# Refining a nanobody against an archaeal PLAT domain-containing protein

The target is a PLAT domain-containing protein from a Candidatus Bathyarchaeota archaeon, possibly a single domain of it: MKTMVFNVVKVVRVEPGAELDGTVYDQWLHIEYDGCKASIFDQMMIAPEHASGELHELKISVMATSVEPANGQASGISGNRFTGKIVAVRESDGLFDHLLDIHGLRIHLVDTKQHPVGEYLAVKGRLDLNDIQSPSPNTWTTV

The starting binder is a nanobody: EVQLVESGGGVVQPGGSLRLSCVASRIDIELATMAWYRQTPGNQRDWLATITIRGSTYYADSVKGRFTVSRDNAKNTVYLQMNSLRPEDTALYYCRDYMYDYWGQGTLVTVSS

The predicted pose of the binder on its target:
């Protein structure tokens, strides 16, 4: 039983994040998917520095500061605002894991409140990287 | 439960072509990114091609220009068109669904003279 879904994206750039006394503590992945762009926070620095320019599979969640109903007219990313359609919901341990579709990018929103499948939500927050892998390690080694 | 069934494999000479099909049931492929992989004995599965929900396609360098992934949402089917086949393309070919992370049982392609 799978808890999160992978997105197939191009990692355009890996950008260093917070720094203190010459030590970098986190980073950002700037991605491209289906002609759209997003920035994903990598708090645990699990993405390799050499991910740039390569196709990857990402598990993504949103750390939400607000969640509101949205009209059904638009889906997209504008700054820290993410609008999309709920395409699936799973319940575990009193929490609801919603799969939000934003132009084909699939983002997990965990909430104590259940939002119905088919509802559009406007979410303010930060996209977080939960997992990254390459599609196949063997395809990266050929001349 | 979701089921993916590959077909269209067979024996073909080098330079030949095959079209593989992956018929899905209990999943609407319109809502899922789908991919093709292949595997030879004793090796891990190699990624070949992906078709996203919105129809963008991506290919491994080893098959780019020779293989084409496509879908027919009305038939709930994903295709892999394989052209200019080489002996090293001999493998068991799988499709994969990214919504529920199911795999098919595979279809065998043998390229030999």
């Amino acid at each position: 039983m799978k808890t999160m879904v992978f997105n197939v994206v191009k990692v355009v750039r890996v950008e260093p994040g917070a720094e203190l006394d010459g030590t970098v503590y986190d980073q950002w992945l700037h991605i491209e998917y289906d002609g759209c762009k997003a920035s994903i926070f990598d708090q645990m620095m699990i993405a390799p520095e050499h991910a740039s320019g390569e196709l990857h599979e990402l598990k993504i969640s949103v750390m939400a500061t607000s969640v509101e109903p949205a009209n059904g007219q638009a889906s997209g990313i504008s700054g820290n605002r993410f609008t999309g359609k709920i395409v699936a919901v799973r319940e575990s341990d009193g929490l609801f894991d919603h799969l939000l579709d934003i132009h084909g990018l699939r983002i997990h929103l965990v909430d104590t409140k259940q939002h119905p499948v088919g509802e559009y939500l406007a979410v303010k927050g930060r996209l977080d990287l939960n997992d990254i892998q390459s599609p196949s390690p063997n395809t990266w080694t050929t001349v | 439960e979701v089921q993916l069934v590959e077909s269209g494999g067979g024996v073909v000479q080098p330079g030949g072509s095959l079209r593989l099909s992956c018929v899905a049931s209990r999943i609407d492929i319109e809502l899922a990114t789908m991919a093709w992989y292949r595997q030879t004995p004793g090796n891990q599965r190699d990624w070949l091609a992906t078709i996203t929900i919105r129809g963008s396609t991506y290919y491994a360098d080893s098959v780019k220009g020779r293989f084409t992934v496509s879908r027919d949402n009305a038939k709930n089917t994903v295709y892999l068109q394989m052209n200019s086949l080489r002996p090293e393309d001999t493998a068991l070919y799988y499709c994969r669904d990214y919504m529920y992370d199911y795999w098919g049982q595979g279809t065998l392609v043998t390229v030999s003279s």

The site spans target strands carrying V8, L55, E57 and R106, and loops carrying F6, D34, H103 and P135. The nanobody meets it with its three binding loops, CDR1 to CDR3, and part of its framework. Numbering runs sequentially along each chain, without an antibody scheme.

Each variant is built on the template, the best design so far. All structures and binding outcomes here come from computation, not experiment.

## T33→K and S56→G

Binder T33 in CDR1 grazes target V8, while S56 in CDR2 hydrogen-bonds to target D34. With lysine and glycine in their places, computed binding goes down sharply, and the template stays. No reliable pose emerges, so crowding by lysine and loss of the serine hydroxyl are only possible explanations.

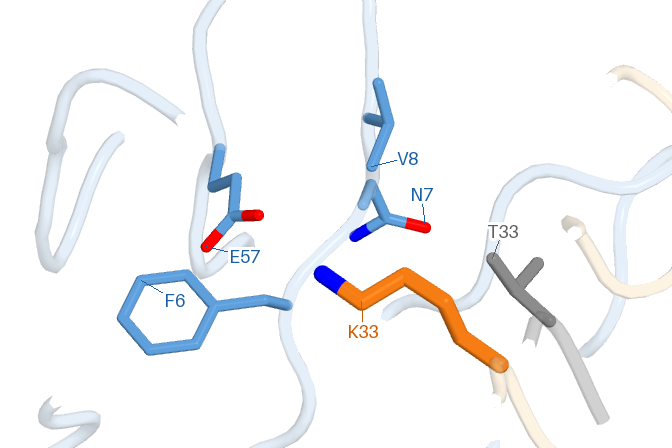
T33→K near target V8 and E57, with the old side chain gray, the new one orange and target residues blue. The close-ups each come from a single predicted structure, whose polar contacts are dashed; some don't hold up in repeat predictions, and the text doesn't count them.

## T50→H, T52→Y and R54→E

In CDR2, T50 rests on target V8, T52 hydrogen-bonds to target D34, and R54 lies against target D34 and H103. Changing all three is predicted to weaken binding greatly. The pose is uncertain, but glutamate may repel target D34, and the rings may not fit.

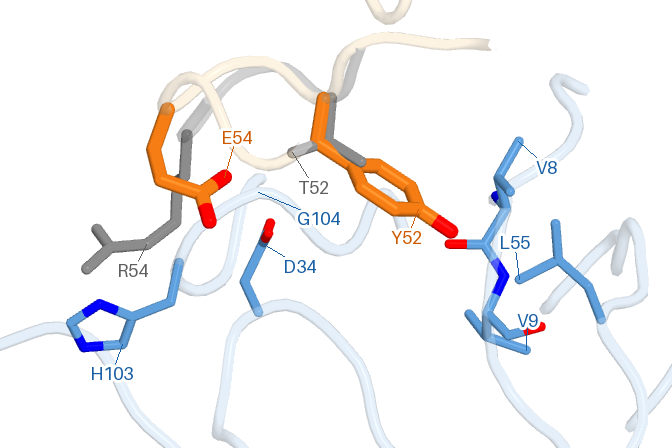
R54→E and T52→Y, overlaid on the template's pose, near target V8, D34 and H103.

## T52→K, I53→W and S56→Y

This variant enlarges CDR2's T52 and S56, both hydrogen-bonded to target D34, and I53, which touches target G104 and R106. Computed binding goes down. The new contacts cannot be placed, though the loop may lack room for so much bulk.

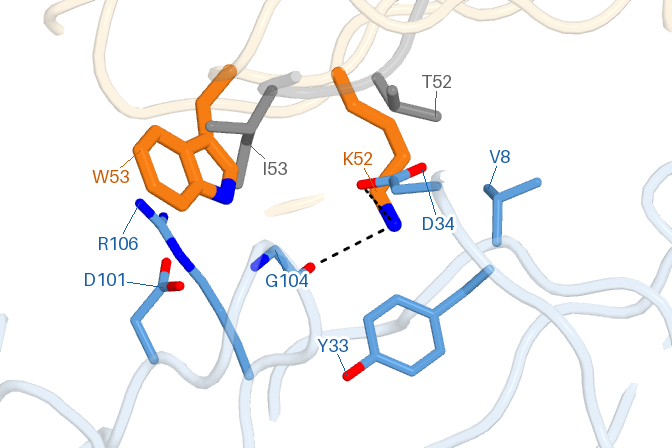
I53→W and T52→K beside target D34, G104 and R106.

## I53→W, R96→H and M99→V

The same tryptophan now accompanies changes in CDR3, where R96 forms a salt bridge with target E57 and M99 contacts target L99. Predicted binding falls steeply, leaving no dependable pose. Histidine, shorter and mostly neutral, probably cannot keep the bridge, but the other changes may contribute.

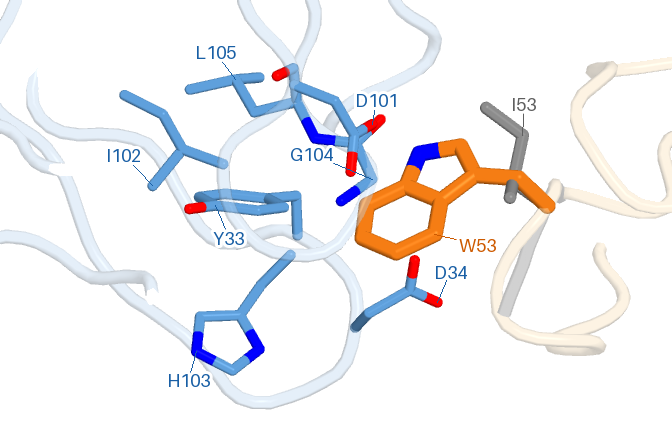
I53→W, overlaid on the template's pose, near target D34, D101 and G104.

## S56→T

Binder S56, which hydrogen-bonds to target D34 from CDR2, gains a methyl group. The change is predicted to strengthen binding, and T56 enters the template. The hydrogen bond persists, so the contacts do not explain the gain; the branched side chain may hold its hydroxyl more steadily.

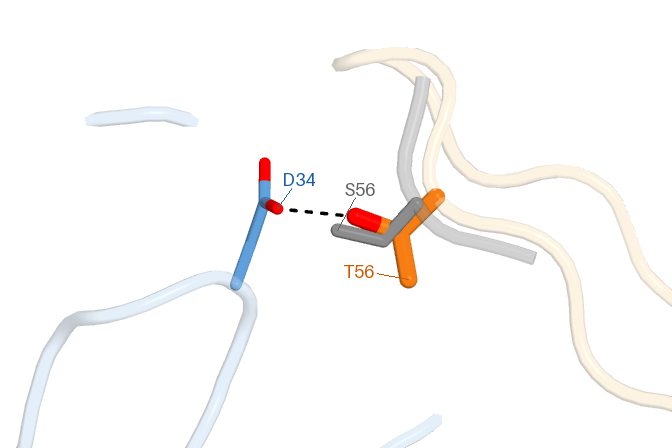
S56→T beside target D34.

## R54→H

Histidine replaces the CDR2 arginine lying against target D34 and H103. Computed binding goes down, and the template keeps R54. H54 retains both contacts and adds a hydrogen bond to the backbone of target H103, while binder I53 settles against target G104. These additions do not explain the decline. Perhaps arginine's positive charge suits the acidic target D34.

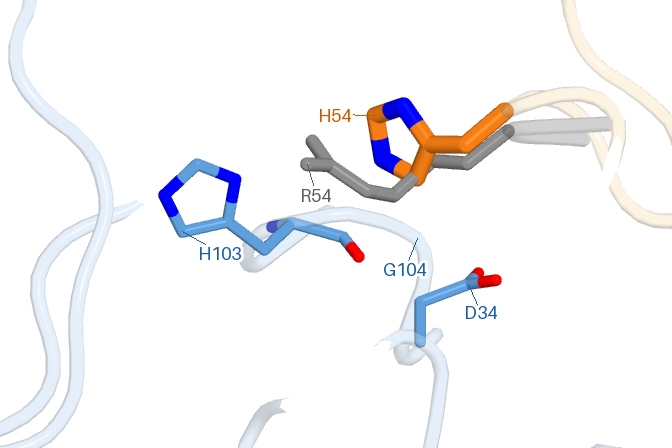
R54→H with target D34, H103 and G104.

## R54→H, Y98→V and M99→F

Here the histidine joins two CDR3 changes. Y98 touches target F6, V8 and E57, hydrogen-bonding to the last, and M99 contacts target L99. Computed binding goes up, and all three changes pass into the template.

H54 makes the same contacts as in the previous variant, and V98 still touches target V8 and E57 without the hydrogen bond. F99 lies against target V5 and R106 and forms a backbone-to-backbone hydrogen bond with target F6. Binder Y100 and D101 now reach target V5 and F6, respectively. Since H54 alone is unfavorable, the gain probably comes from CDR3 reseating along this stretch, though the effects of V98 and F99 cannot be separated.

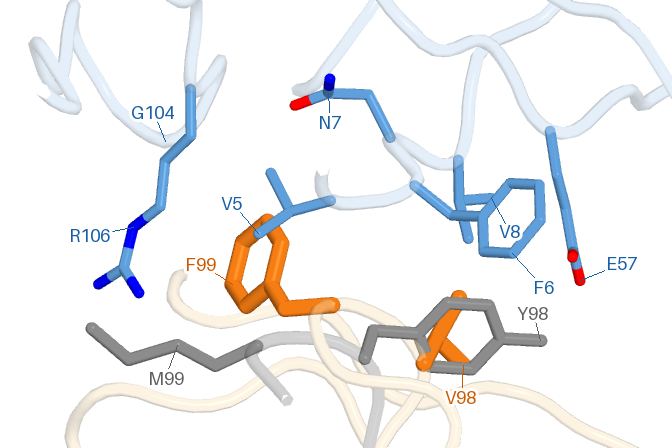
M99→F and Y98→V among target V5, F6, V8, E57 and R106.

## T52→N, H54→R and V98→Y

Asparagine replaces binder T52, a hydrogen-bond partner of target D34. Binder H54, beside target D34 and H103, and V98, on target V8 and E57, revert to their starting residues. A large drop in computed binding follows, with no trustworthy pose. Tyrosine may fit poorly next to F99, or asparagine may disturb CDR2.

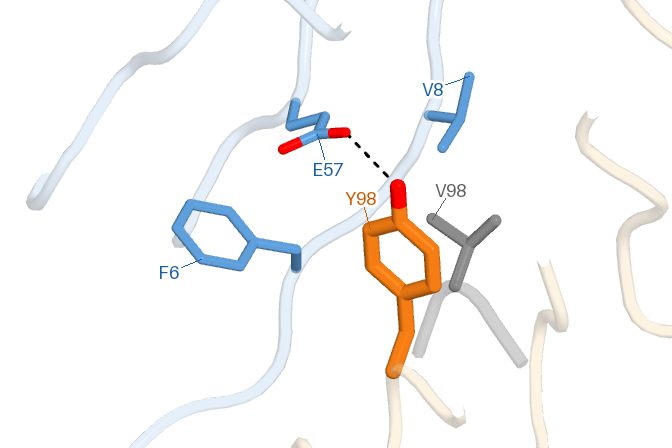
V98→Y near target F6, V8 and E57.

## I53→L and Y58→I

In CDR2, I53 only brushes target D34, D101, G104 and R106, while Y58 covers target V8 and L55. Together these changes are predicted to weaken binding severely. The pose is unresolved, but both new residues are hydrophobic, so shape may matter, perhaps that of the lost flat ring.

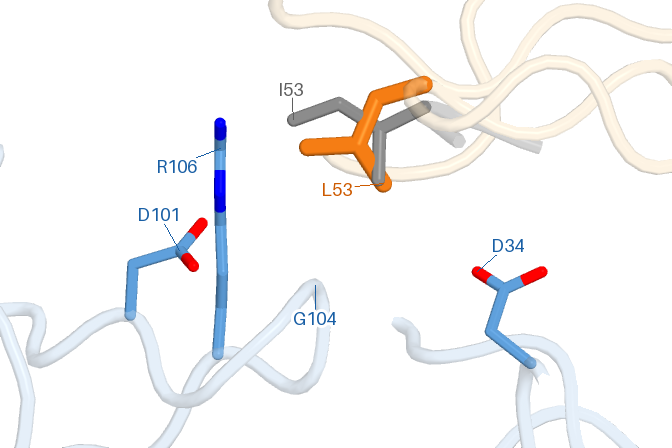
I53→L amid target D34, D101, G104 and R106.

## V98→Y, F99→I and D101→W

These changes fall in CDR3, where V98 meets target V8 and E57, F99 engages target V5, F6 and R106, and binder D101 touches target F6. Computed binding goes far down. No pose is credible, though redistributing this much bulk plausibly spoils the loop's fit.

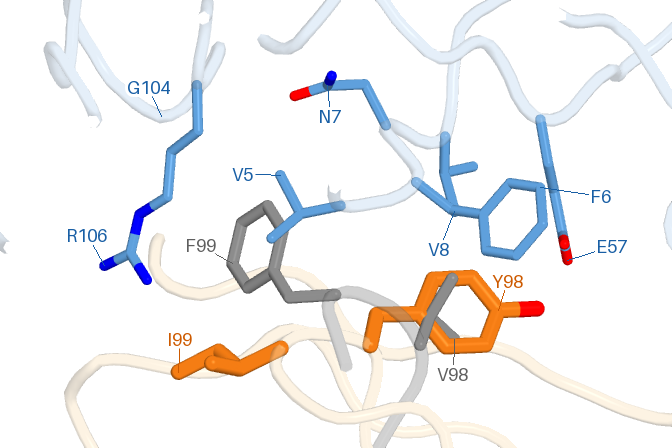
F99→I and V98→Y, overlaid on the template's pose, near target V5, F6, V8 and E57.

## Y100→L and D101→Q

Farther along CDR3, Y100 leans on target V5 and binder D101 on target F6. Replacing both lowers predicted binding sharply. Q101 still reaches target F6, but L100 scarcely meets target V5. The unchanged F99 also loses its contact with target V5 and its backbone bond to target F6, suggesting that its neighbors help position it.

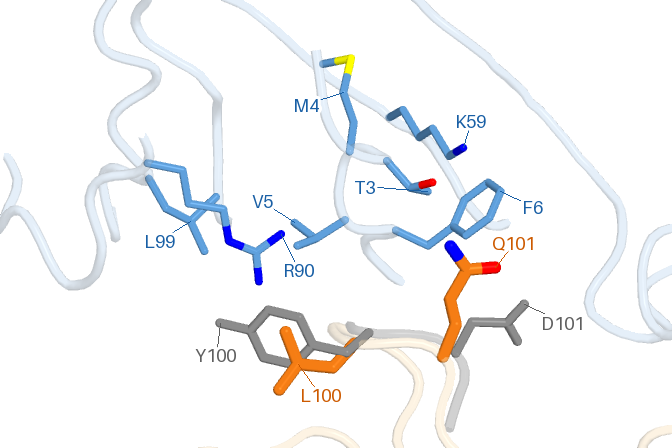
D101→Q and Y100→L near target M4, V5 and F6.

## T56→V, Y58→S and F99→I

Binder T56 hydrogen-bonds to target D34, Y58 covers target V8 and L55, and F99 lies against target V5 and R106. The variant is predicted to bind much more weakly and has no settled pose. It removes the hydroxyl facing target D34 and two aromatic rings, any of which could matter.

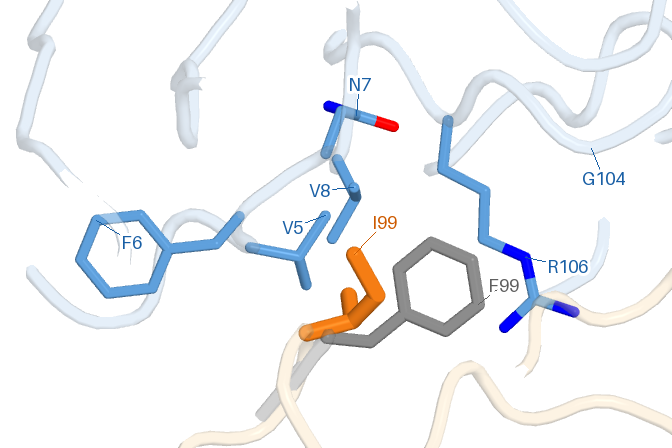
F99→I, overlaid on the template's pose, near target V5, F6 and R106.

## T56→R and V98→M

Long, flexible side chains replace binder T56, bonded to target D34, and V98, seated on target V8 and E57. Computed binding drops steeply, and the new contacts are uncertain. Although arginine could in principle pair with aspartate, one or both positions may need a compact residue in this template.

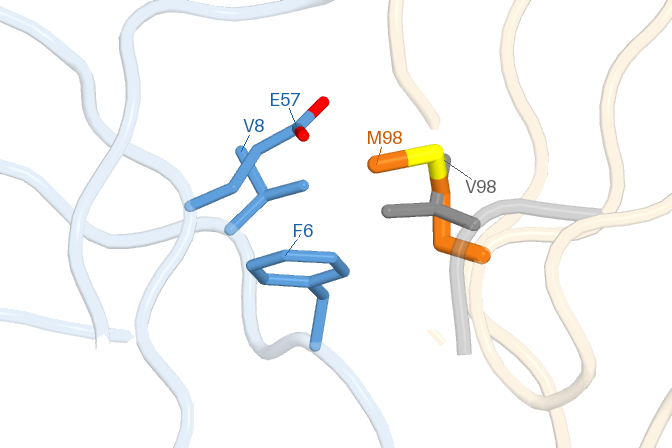
V98→M beside target F6, V8 and E57.

## R96→S

Serine replaces the CDR3 arginine that forms a salt bridge with target E57. This change alone is predicted to weaken binding greatly. No reliable pose remains, but losing the bridge is the likely cause, since serine has neither the charge nor the reach.

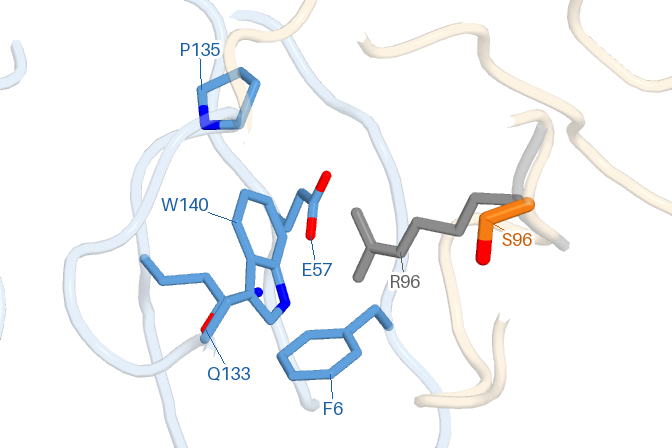
R96→S, overlaid on the template's pose, near target E57, Q133 and P135.

## H54→R, V98→F and F99→Q

Binder H54 contacts target D34 and H103, V98 touches target V8 and E57, and F99 engages target V5, F6 and R106. With these replaced, computed binding goes down heavily, and the template again stands. The pose is unclear; polar glutamine may be a poor substitute for the ring against target V5, though no change is isolated.

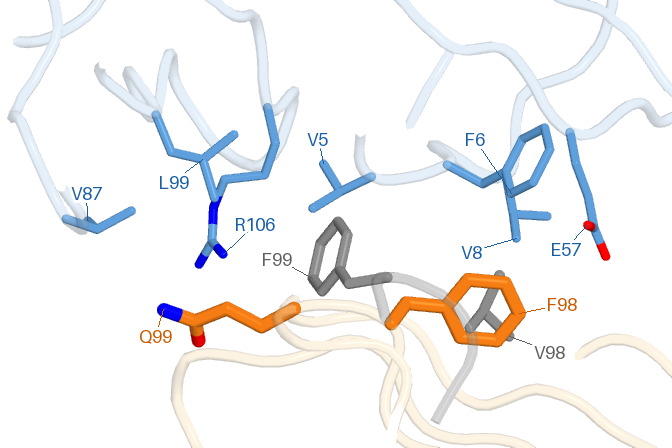
F99→Q and V98→F near target V5, F6, V8, E57 and R106.

## T52→M and D101→N

In CDR2, T52 touches and hydrogen-bonds to target D34, while in CDR3, binder D101 rests on target F6. Computed binding goes up, and both changes are kept.

M52 gives up the hydrogen bond but spans target V8 and D34, and N101 has no lasting target contact. The backbones of binder I53 and H54 now hydrogen-bond to target D34, and framework Q44 reaches target N138. Methionine may add hydrophobic contact while the backbone satisfies the aspartate, but removing the charge at binder position 101 could also help.

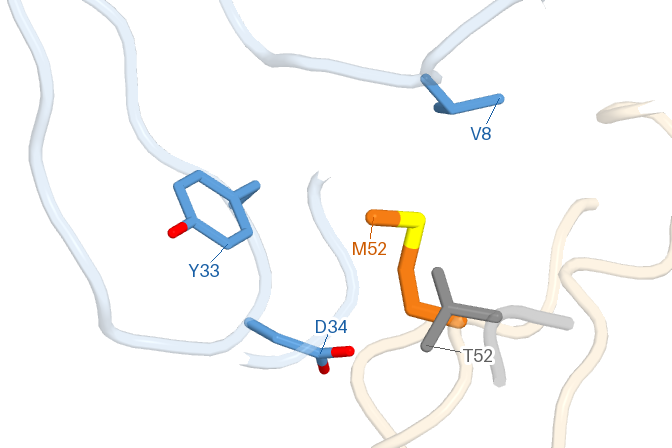
T52→M beside target V8, Y33 and D34.

## The resulting design

The best design carries T52→M, R54→H, S56→T, Y98→V, M99→F and D101→N. It is predicted to bind far more strongly than the starting nanobody, with a confidently modelled interface.

Its sequence is: EVQLVESGGGVVQPGGSLRLSCVASRIDIELATMAWYRQTPGNQRDWLATIMIHGTTYYADSVKGRFTVSRDNAKNTVYLQMNSLRPEDTALYYCRDVFYNYWGQGTLVTVSS

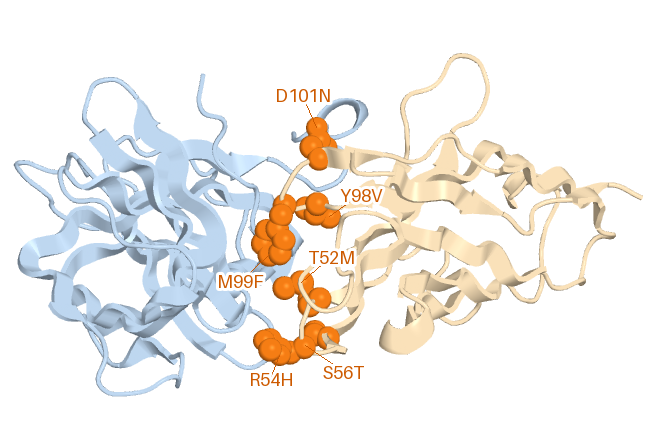
The whole final complex, with the target pale blue, the binder pale orange and side chains that differ from the start as orange spheres.

## What this target wants from a binder

The predictions favor partners for two acidic target residues. Target E57 pairs with binder R96, whose long, positive side chain is the clearest requirement. Target D34 is surrounded by CDR2 backbone hydrogen bonds and a small hydroxyl side chain at binder position 56, where threonine outperforms serine.

Around these anchors, the favored binder supplies hydrophobic surfaces: M52 and compact V98 on target V8, W47 and Y58 on target L55, and aromatic F99 and Y100 on target V5, with the CDR3 backbone bonded to target F6. These preferences rest on modelled contacts and grouped changes, so they are less certain. Binder H54 is favored only in combination with V98 and F99.

The predictions argue against removing R96, loading CDR2 with several bulky residues at once, and combinations that strip the rings from binder positions 58, 99 or 100 or enlarge V98 again.